# Changing a minibinder against a Flavobacteriales single-stranded DNA-binding protein

The target was a single-stranded DNA-binding protein from Flavobacteriales, or possibly one domain of it, and the binder was a helical minibinder of 92 residues. All structures and binding outcomes here were computed, and none was measured.

Target sequence: MDIIGNIYSREAAEQKTETFRVQKFMLDASYFDNYTQTNRENFLKMQVKNAGIEKLAAIPDGSRVKVFFSIDGGFYDKGDGTKGHAQNLSAFNFEVIKLAENKPATPAAPAPQETDF

Starting design: GGPKKFSDKELEKIVYIIKKRIIKKLKRNGEEVDKENFKQIEKMLKEGRYRKAARDVLIYYFFLRGEPDELQKVPEEKLDKYLKIVLKMKNN

The predicted pose of the binder on its target:
């Protein structure tokens, strides 16, 4: 699966094991809905692993990208005899459409409300 | 006191089973196999660190299954339970 958006923010990479790292990031996939003539917010928390962390590191916040990802979800035992549910969006490749120029706050200034058209 | 709960051979088999499932999942997603990660796992096996290697691939497998972050850390108290479950799996 793939989706186009702007890198909105990223969290610090976390070392899960000696051989395994994960990093979470936010993708601003907001779009203009021509039918309603409104911008629709669509902020997606995604994650990368291992080599994907280095791929994301090459892409500044505010850059427009095509993200290749998978969706995974499952039930788990909560420890009290009940089940919880979790799901993740896991990015594994990026295609850069336009690099940002070291801008510190591009998504904060315009994107969520300005894309409603 | 007691004997090991898993032999080195059983732990190596567990690593192999999980590795095959990881590779199958990555290919189904259209994702390239992370060769560097598996080279590091093979190095652990060559160093005799079988239980550590089995734990590390299990955590990676939980990540690919979408398990919550806390289950991805595989508590030591539950590790033997998970290793027993994996050992009973068929490796395809």
């Amino acid at each position: 699966m793939d989706i186009i958006g702007n890198i909105y923010s990223r969290e610090a990479a976390e070392q899960k094991t000696e051989t395994f790292r994960v990093q979470k990031f936010m993708l601003d996939a907001s779009y203009f809905d021509n039918y309603t003539q409104t911008n629709r917010e669509n902020f997606l928390k995604m994650q990368v692993k291992n080599a994907g962390i280095e791929k994301l590191a090459a892409i500044p916040d505010g850059s427009r990208v095509k993200v290749f990802f998978s969706i995974d979800g499952g039930f788990y035992d909560k420890g009290d005899g009940t089940k919880g549910h979790a799901q993740n969006l896991s990015a594994f490749n990026f295609e850069v459409i336009k690099l940002a120029e070291n801008k510190p706050a591009t998504p904060a200034a315009p994107a969520p409300q300005e894309t409603d058209f | 006191g007691g004997p090991k709960k898993f032999s080195d051979k059983e732990l190596e088999k567990i690593v192999y089973i999980i590795k095959k499932r990881i590779i199958k999942k990555l290919k189904r997603n259209g994702e390239e196999v992370d060769k560097e990660n598996f080279k590091q796992i093979e190095k652990m096996l060559k160093e005799g660190r079988y239980r550590k290697a089995a734990r590390d691939v299990l955590i990676y497998y939980f990540f690919l299954r979408g398990e919550p972050d806390e289950l991805q850390k595989v508590p030591e108290e539950k590790l033997d339970k998970y290793l027993k479950i994996v050992l009973k799996m068929k490796n395809n």

The starting design lay across a face of the target built mostly from strands. In the middle, the binder's third helix set Ile59, Tyr60 and Phe63 around target Phe20, while its Asp56 met target Thr17 and Thr19. The second helix ran beside the target loop containing Glu18 and Thr19.

On one flank, binder Lys25, Asn29, Glu31 and Asp34 made polar contacts with target Asp72, Ser70, Lys49 and Asn50, respectively. On another, binder Pro68 and Leu71 rested against target Tyr76, and the backbone of binder Gly66 hydrogen-bonded to target Asn88. Each mutant was made from the running best, initially this design, and compared with it.

## Mutant 1: Asp34 to Asn

Changing binder Asp34 to Asn was predicted to weaken binding greatly. The aspartate, in the loop after the first helix, had hydrogen-bonded to target Asn50, and the mutant could not be placed reliably on the target. Asparagine is nearly the same size and can still form hydrogen bonds, so the likely loss was the negative charge, in a region close to target Lys49.

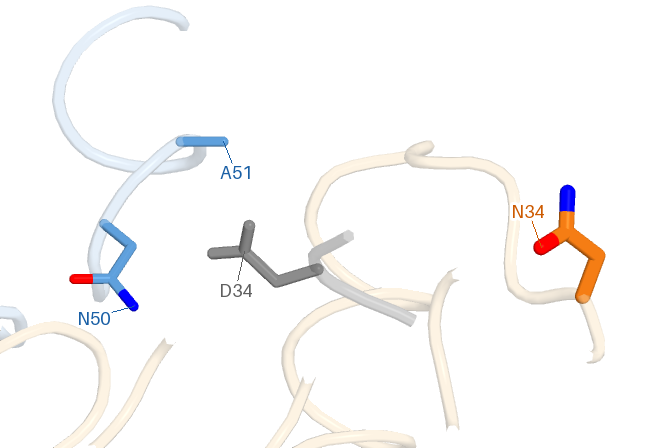
Asp34 to Asn near target Asn50 and Ala51, overlaid on the earlier pose, with the old side chain in gray, the new one in orange and target residues in blue. Only one of the repeated predictions is pictured each time, with dashes for its possible hydrogen bonds; some don't hold up in repeat predictions, and the text doesn't count them.

## Mutant 2: Met44 to Lys and Asp56 to Gly

Together, Met44 to Lys and Asp56 to Gly were predicted to weaken binding severely. Met44, on the binder's second helix, had lain against target Glu18 and Thr19. Asp56, on the third, had touched target Thr17 and hydrogen-bonded to Thr19. No dependable complex emerged. Glycine removes those side-chain contacts and tends to destabilize helices, while lysine puts a charge in place of a nonpolar group, so either could have been responsible.

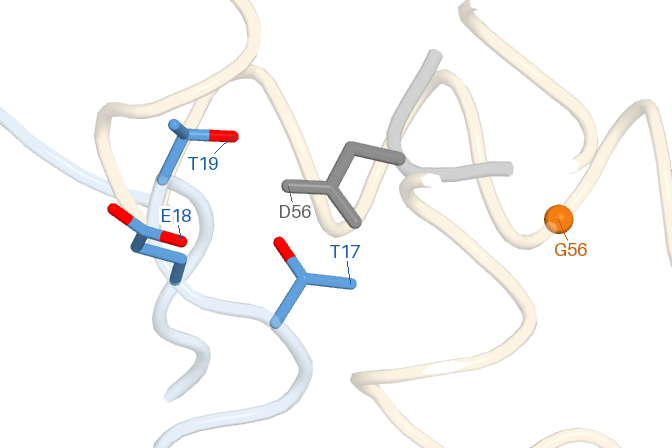
Asp56 to Gly, overlaid on the earlier pose, with target Thr17, Glu18 and Thr19.

## Mutant 3: Tyr60 to Asp and Phe63 to Val

A large loss of binding was predicted for Tyr60 to Asp combined with Phe63 to Val. Both rings on the binder's third helix had contacted target Phe20 and Lys49, and Phe63 also reached Val22 and Gln47. Without them, the binder's position became uncertain. A short acid and a small branched side chain probably could not cover this largely nonpolar patch, though their separate effects were unresolved.

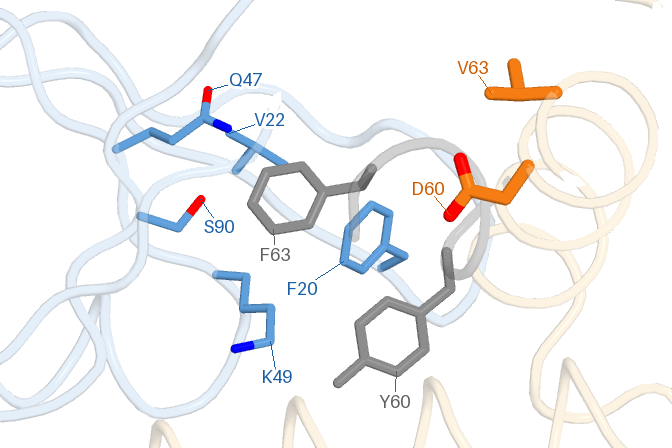
Tyr60 to Asp and Phe63 to Val, overlaid on the earlier pose, with target Phe20, Val22, Gln47 and Lys49.

## Mutant 4: Asn37 to Glu

Asn37 to Glu left predicted binding about the same. On the binder's second helix, asparagine had hydrogen-bonded to the backbone of target Thr19. Glutamate instead formed a salt bridge with target Lys49 and a hydrogen bond with Asn50. Binder Tyr60 gained a hydrogen bond to that lysine, but binder Asp34 lost its bond to Asn50. This looked like an even exchange of polar partners, and the change was not kept.

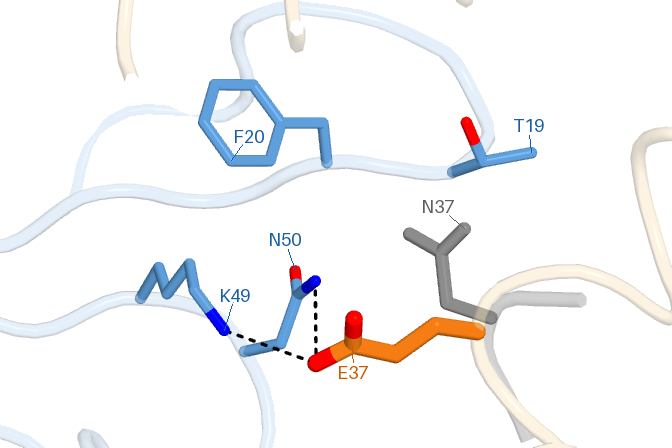
Asn37 to Glu among target Thr19, Phe20, Lys49 and Asn50.

## Mutant 5: Asn37 to Leu

With Asn37 changed to Leu, predicted binding was essentially unchanged. Leucine gave up the hydrogen bond to target Thr19 and leaned against target Phe20, while binder Met44 lost touch with target Glu18. The new nonpolar contact may have just offset those losses. The starting design remained the running best.

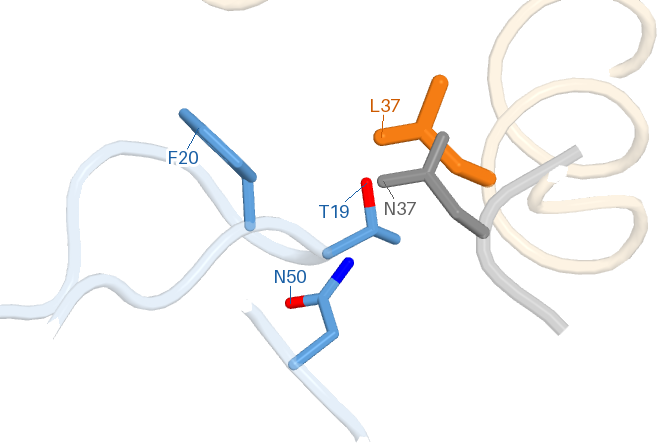
Asn37 to Leu beside target Thr19, Phe20 and Asn50.

## Mutant 6: Asn29 to Thr

Replacing Asn29 with Thr was predicted to weaken binding. The asparagine, at the end of the binder's first helix, had sat against target Ser70 and hydrogen-bonded to it. The mutant's pose was too uncertain to assign contacts. Threonine is also polar, but its shorter reach and branching near the backbone may have suited the spot less well.

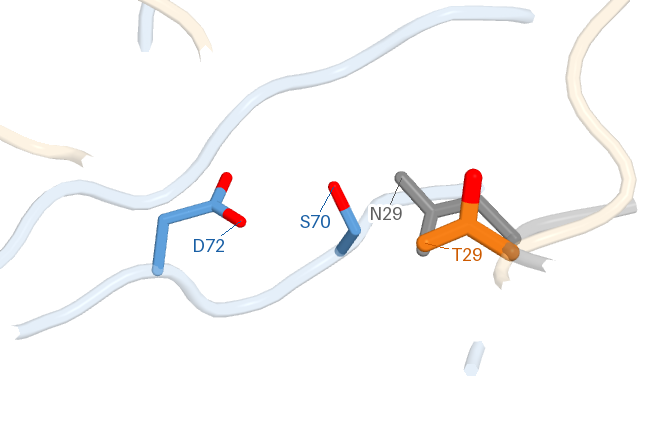
Asn29 to Thr near target Ser70 and Asp72.

## Mutant 7: Arg49 to Lys and Asp69 to Ser

Arg49 to Lys and Asp69 to Ser, made together, had little effect on predicted binding. Arg49, in a binder loop, had formed a salt bridge with target Glu18, whereas its replacement found no lasting partner. On the fourth helix, position 69 traded a salt bridge with target Lys24 for a hydrogen bond to target Lys16. Binder Gln72 also came against Lys16, and binder Ile59 lost contact with target Phe20.

Both salt bridges therefore seemed replaceable, at least in this combination. Neither change was kept.

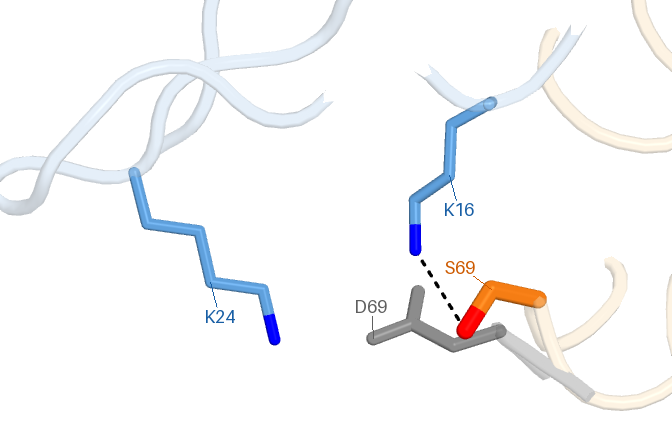
Asp69 to Ser with target Lys16 and Lys24.

## Mutant 8: Arg49 to Met

Binding was predicted to weaken when binder Arg49 became Met. Methionine could not reproduce the salt bridge to target Glu18, and the complex was no longer modelled with confidence. Lysine had been tolerated here without that bridge, albeit alongside another change. A positive or simply water-friendly side chain may thus have mattered more than the particular pairing.

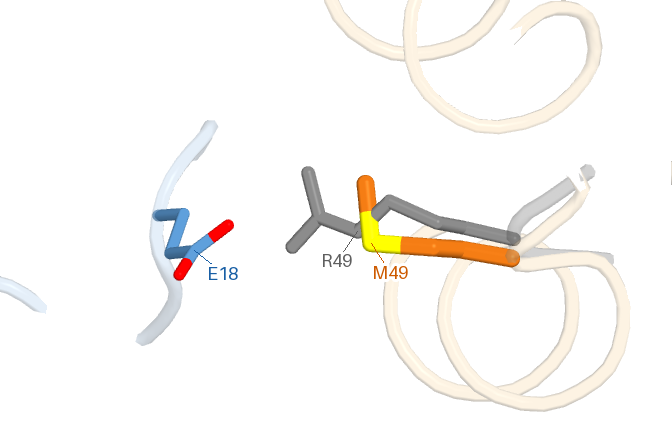
Arg49 to Met beside target Glu18.

## Mutant 9: Asn29 to Ala and Glu31 to Tyr

The pairing of Asn29 to Ala with Glu31 to Tyr was predicted to weaken binding sharply. Binder Asn29 had bonded to target Ser70. Glu31, in the following loop, had formed a salt bridge with target Lys49 and rested against Phe92. No trustworthy pose remained. Alanine lacks the hydrogen-bonding group and tyrosine lacks the charge, so both changes could have loosened this flank.

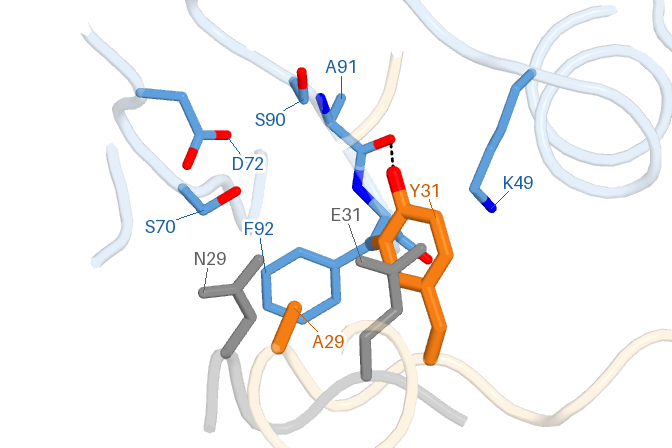
Asn29 to Ala and Glu31 to Tyr with target Lys49, Ser70, Asp72 and Phe92.

## Mutant 10: Glu31 to Ile

On its own, Glu31 to Ile was predicted to weaken binding greatly. The binder again had no well-defined placement. Isoleucine might have been compatible with the ring of target Phe92, but it could not pair with target Lys49. Glutamate probably suited this loop because it served both, with its carbon chain against the ring and its charged tip at the lysine.

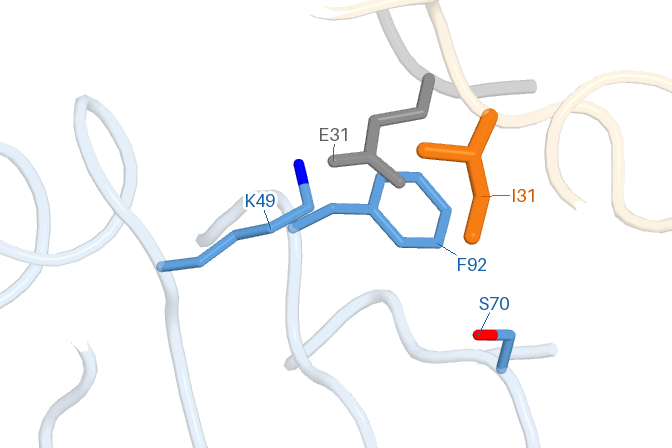
Glu31 to Ile near target Lys49, Ser70 and Phe92.

## Mutant 11: Lys52 to Glu

Predicted binding held roughly level after Lys52 to Glu. The lysine, early in the binder's third helix, had only grazed target Glu18, and the glutamate placed a like charge near it. The repulsion apparently cost little, perhaps because flexible side chains at the rim can be screened by water. Lys52 was retained.

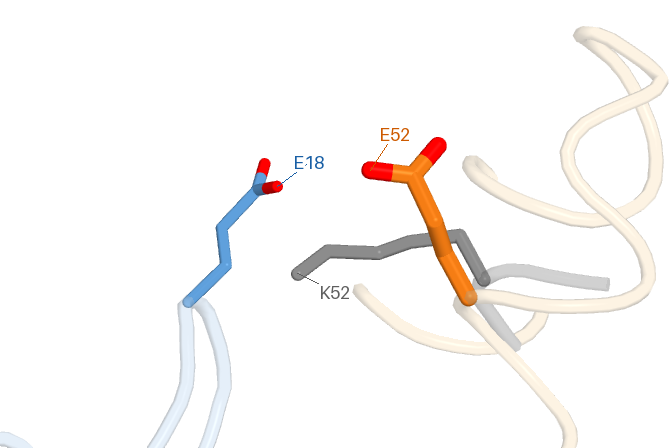
Lys52 to Glu next to target Glu18.

## Mutant 12: Lys25 to Asn and Phe63 to Asp

Lys25 to Asn together with Phe63 to Asp was predicted to weaken binding. Lys25, on the binder's first helix, had formed a salt bridge with target Asp72, and binder Phe63 had covered target Phe20, Val22, Gln47 and Lys49. The mutant's arrangement on the target was unresolved. Losing the charge pair and putting an acid on a nonpolar patch were both plausible causes.

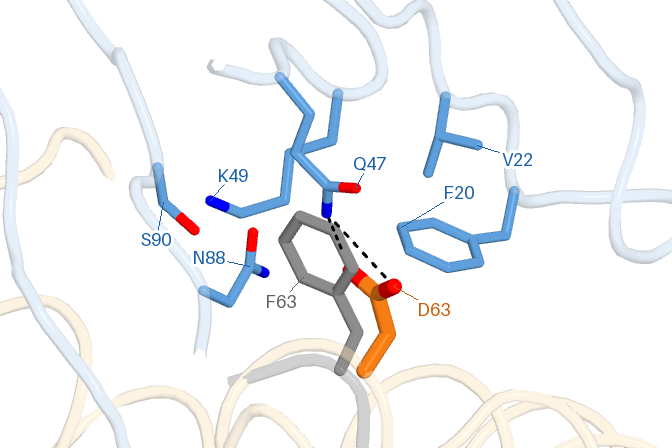
Phe63 to Asp among target Phe20, Val22, Gln47 and Lys49.

## Mutant 13: Glu67 to Leu and Met89 to Tyr

The combination of Glu67 to Leu and Met89 to Tyr was predicted to strengthen binding. Both positions lay in binder loops. Glu67 had brushed target Tyr76 and Asn88, and leucine made similarly faint contact with target Ala86 and Asn88. Neither residue at position 89 engaged the target consistently. The contacts did not explain the gain or show which change produced it. Both were carried forward in the new running best.

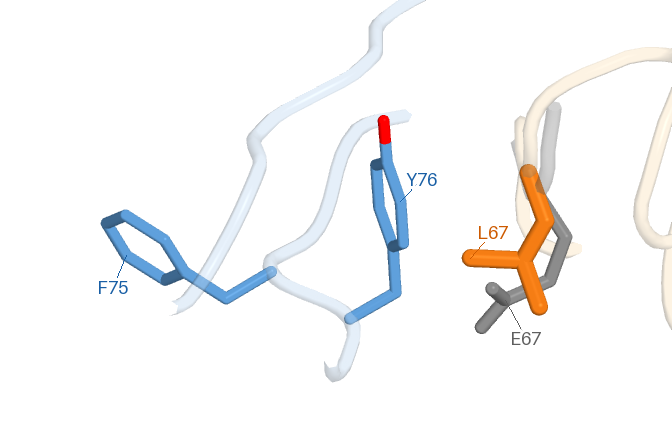
Glu67 to Leu near target Phe75 and Tyr76.

## Mutant 14: Leu71 to Tyr

Leu71 to Tyr made no appreciable difference to predicted binding. On the binder's fourth helix, tyrosine preserved leucine's contact with target Tyr76 and added a hydrogen bond to the backbone of target Asp77. An exposed hydrogen bond competes with water, which may be why it brought no benefit. Leucine stayed.

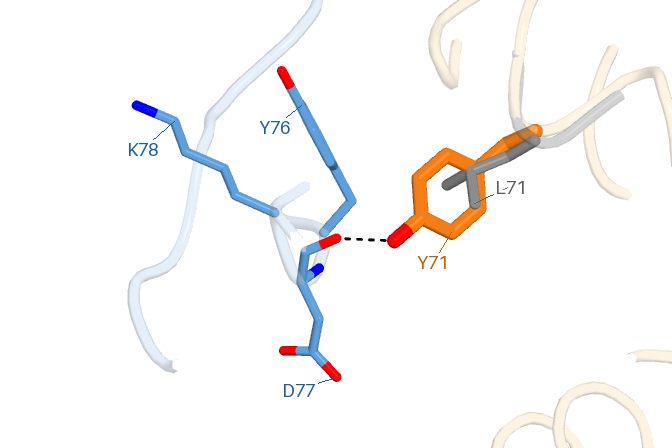
Leu71 to Tyr with target Tyr76, Asp77 and Lys78.

## Mutant 15: Met44 to Phe

Stronger binding was predicted for Met44 to Phe. In the running best, this methionine on the binder's second helix had rested against target Glu18, which the phenylalanine only skimmed. Direct contact therefore did not account for the improvement. The ring might have steadied the binder's own helices, but that was conjecture. Phe44 joined Leu67 and Tyr89 in the running best.

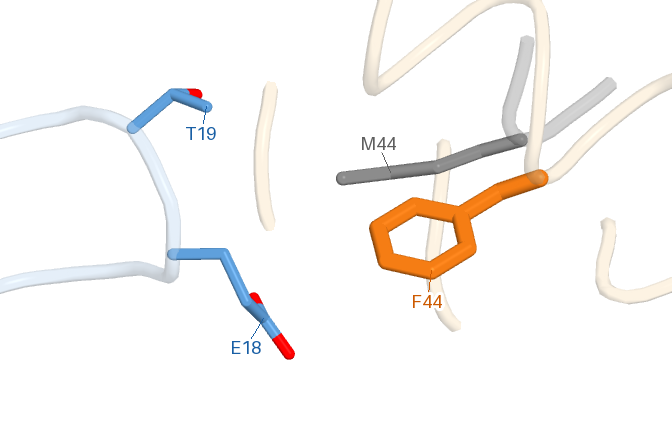
Met44 to Phe beside target Glu18 and Thr19.

## Mutant 16: Asn37 to Phe

Changing Asn37 to Phe was predicted to strengthen binding greatly. In the running best, binder Asn37 had touched target Thr19 and hydrogen-bonded to both Thr19 and Asn50. Phenylalanine gave up those bonds and settled against Thr19 and Phe20.

Leucine had also reached Phe20 without a gain, so nonpolar character alone seemed insufficient. The broader ring probably filled the space better, although leucine had been tried in an earlier background. Phe37 was carried forward.

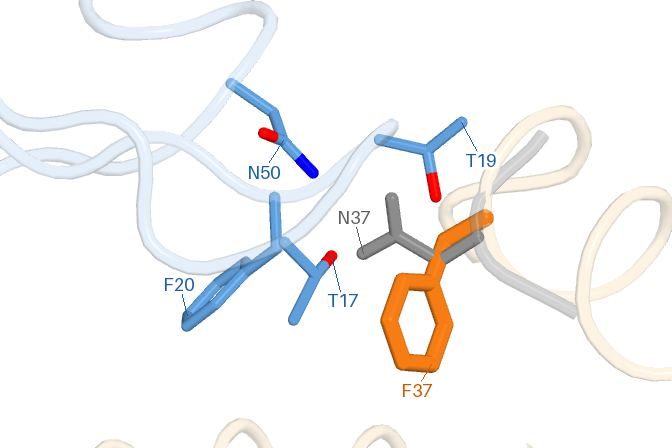
Asn37 to Phe among target Thr17, Thr19, Phe20 and Asn50.

## Mutant 17: Asp34 to Ile

Asp34 to Ile was predicted to weaken binding drastically. By this stage the binder's loop aspartate formed a salt bridge with target Lys49, whereas isoleucine made no persistent contact and the pose shifted. Binder Asn29, Glu31 and Phe37 lost their contacts with target Ser70, Phe92 and Thr19, respectively. A new salt bridge from binder Arg49 to target Glu114 did not compensate.

As with asparagine, the result suggested that a negative charge here helped hold the flank in place. The change was dropped.

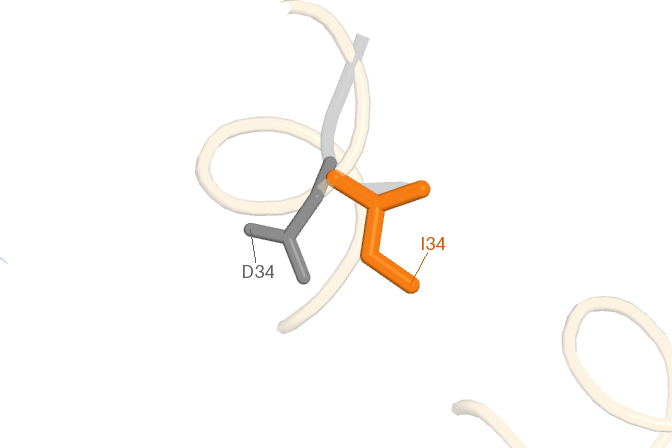
Asp34 to Ile, with the old binder overlaid on the new pose and no target residue near enough to be drawn.

## Mutant 18: Glu31 to Arg and Leu64 to Tyr

Much weaker binding was predicted when Glu31 to Arg accompanied Leu64 to Tyr. Binder position 31 left target Lys49 and Phe92, forming a hydrogen bond to Ser70 and a salt bridge to Asp72 instead. On the third helix, Leu64 had made only glancing contact with target Lys49 and Asp72, while tyrosine pressed against the lysine. Binder Leu67 gained contact with target Tyr76, but binder Asn29 lost its bond to Ser70 and binder Tyr60 lost its hold on Lys49.

The new contacts appeared to displace more useful ones. This fitted the earlier losses at position 31, though Tyr64 could also have contributed.

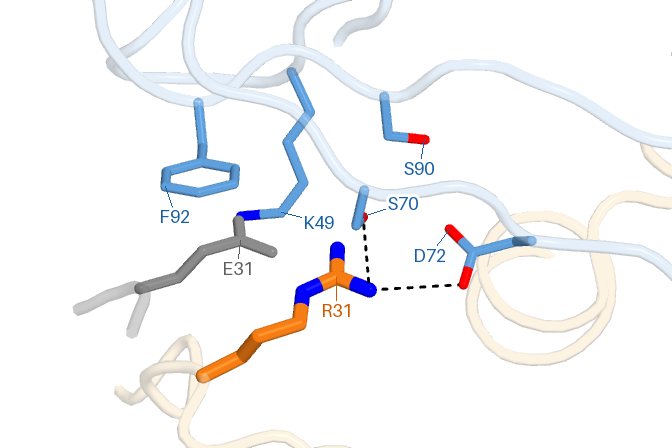
Glu31 to Arg with target Lys49, Ser70, Asp72 and Phe92.

## Mutant 19: Leu64 to Glu

Leu64 to Glu was predicted to leave binding much as it was. Where the binder's leucine had scarcely reached target Lys49, glutamate formed a salt bridge with it. Binder Asp34 lost its own bridge to that lysine and hydrogen-bonded to target Asn50. One acid seemed simply to have taken over from another, and the change was not kept.

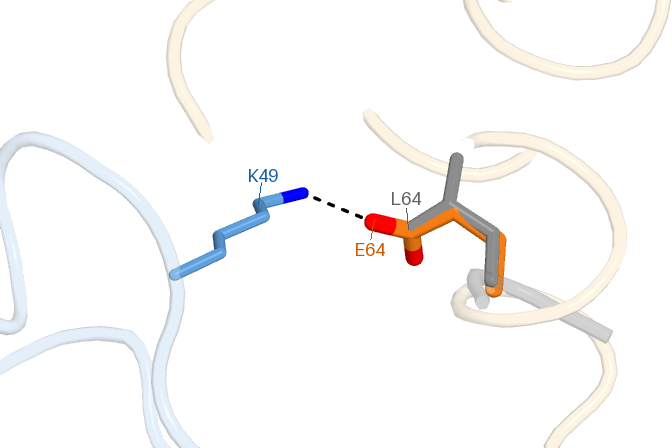
Leu64 to Glu beside target Lys49.

## The final design

The best design overall was mutant 16, which carried Asn37 to Phe, Met44 to Phe, Glu67 to Leu and Met89 to Tyr. It was predicted to bind far more strongly than the starting design, with a confidently modelled interface.

Final sequence: GGPKKFSDKELEKIVYIIKKRIIKKLKRNGEEVDKEFFKQIEKFLKEGRYRKAARDVLIYYFFLRGLPDELQKVPEEKLDKYLKIVLKYKNN

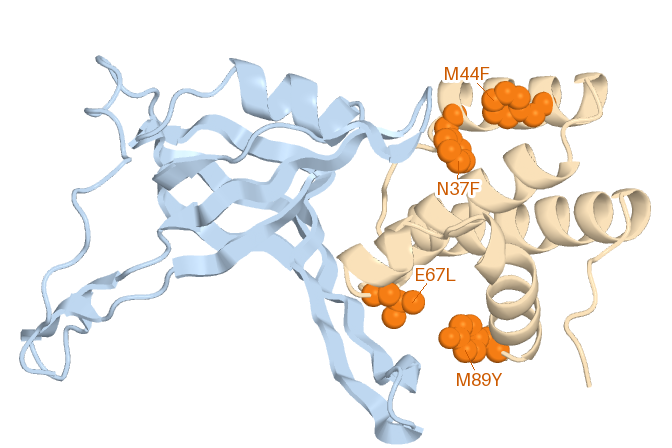
The whole final complex, with the target in pale blue, the binder in pale orange and the side chains that differ from the start as orange spheres.

## What this target wants from a binder

The predictions favored a nonpolar, aromatic-rich center around target Phe20, supplied by binder Phe37, Ile59, Tyr60 and Phe63. The clearest gain came from the ring at position 37, spanning target Thr19 and Phe20. Shrinking or charging positions 60 and 63 was disfavored, though only tried in paired changes.

Beside that center, they favored acids at binder positions 31 and 34, near target Lys49 and Asn50, and an asparagine at 29 for target Ser70. Every mutant that removed either acid was predicted to bind far more weakly, while an extra acid at 37 or 64 merely redistributed contacts. Lys25, facing target Asp72, and Asp56, against target Thr17, seemed worth keeping, although neither was changed alone.

The rim was more permissive. Leucine or tyrosine at binder position 71 suited target Tyr76, and position 52 accepted either charge, but methionine at 49 was disfavored. Phe44 and the Leu67 and Tyr89 pair were favored for reasons the contacts did not reveal. Overall, the predictions favored extending the aromatic center while preserving the acidic loop, and gave little reward for additional hydrogen bonds or salt bridges.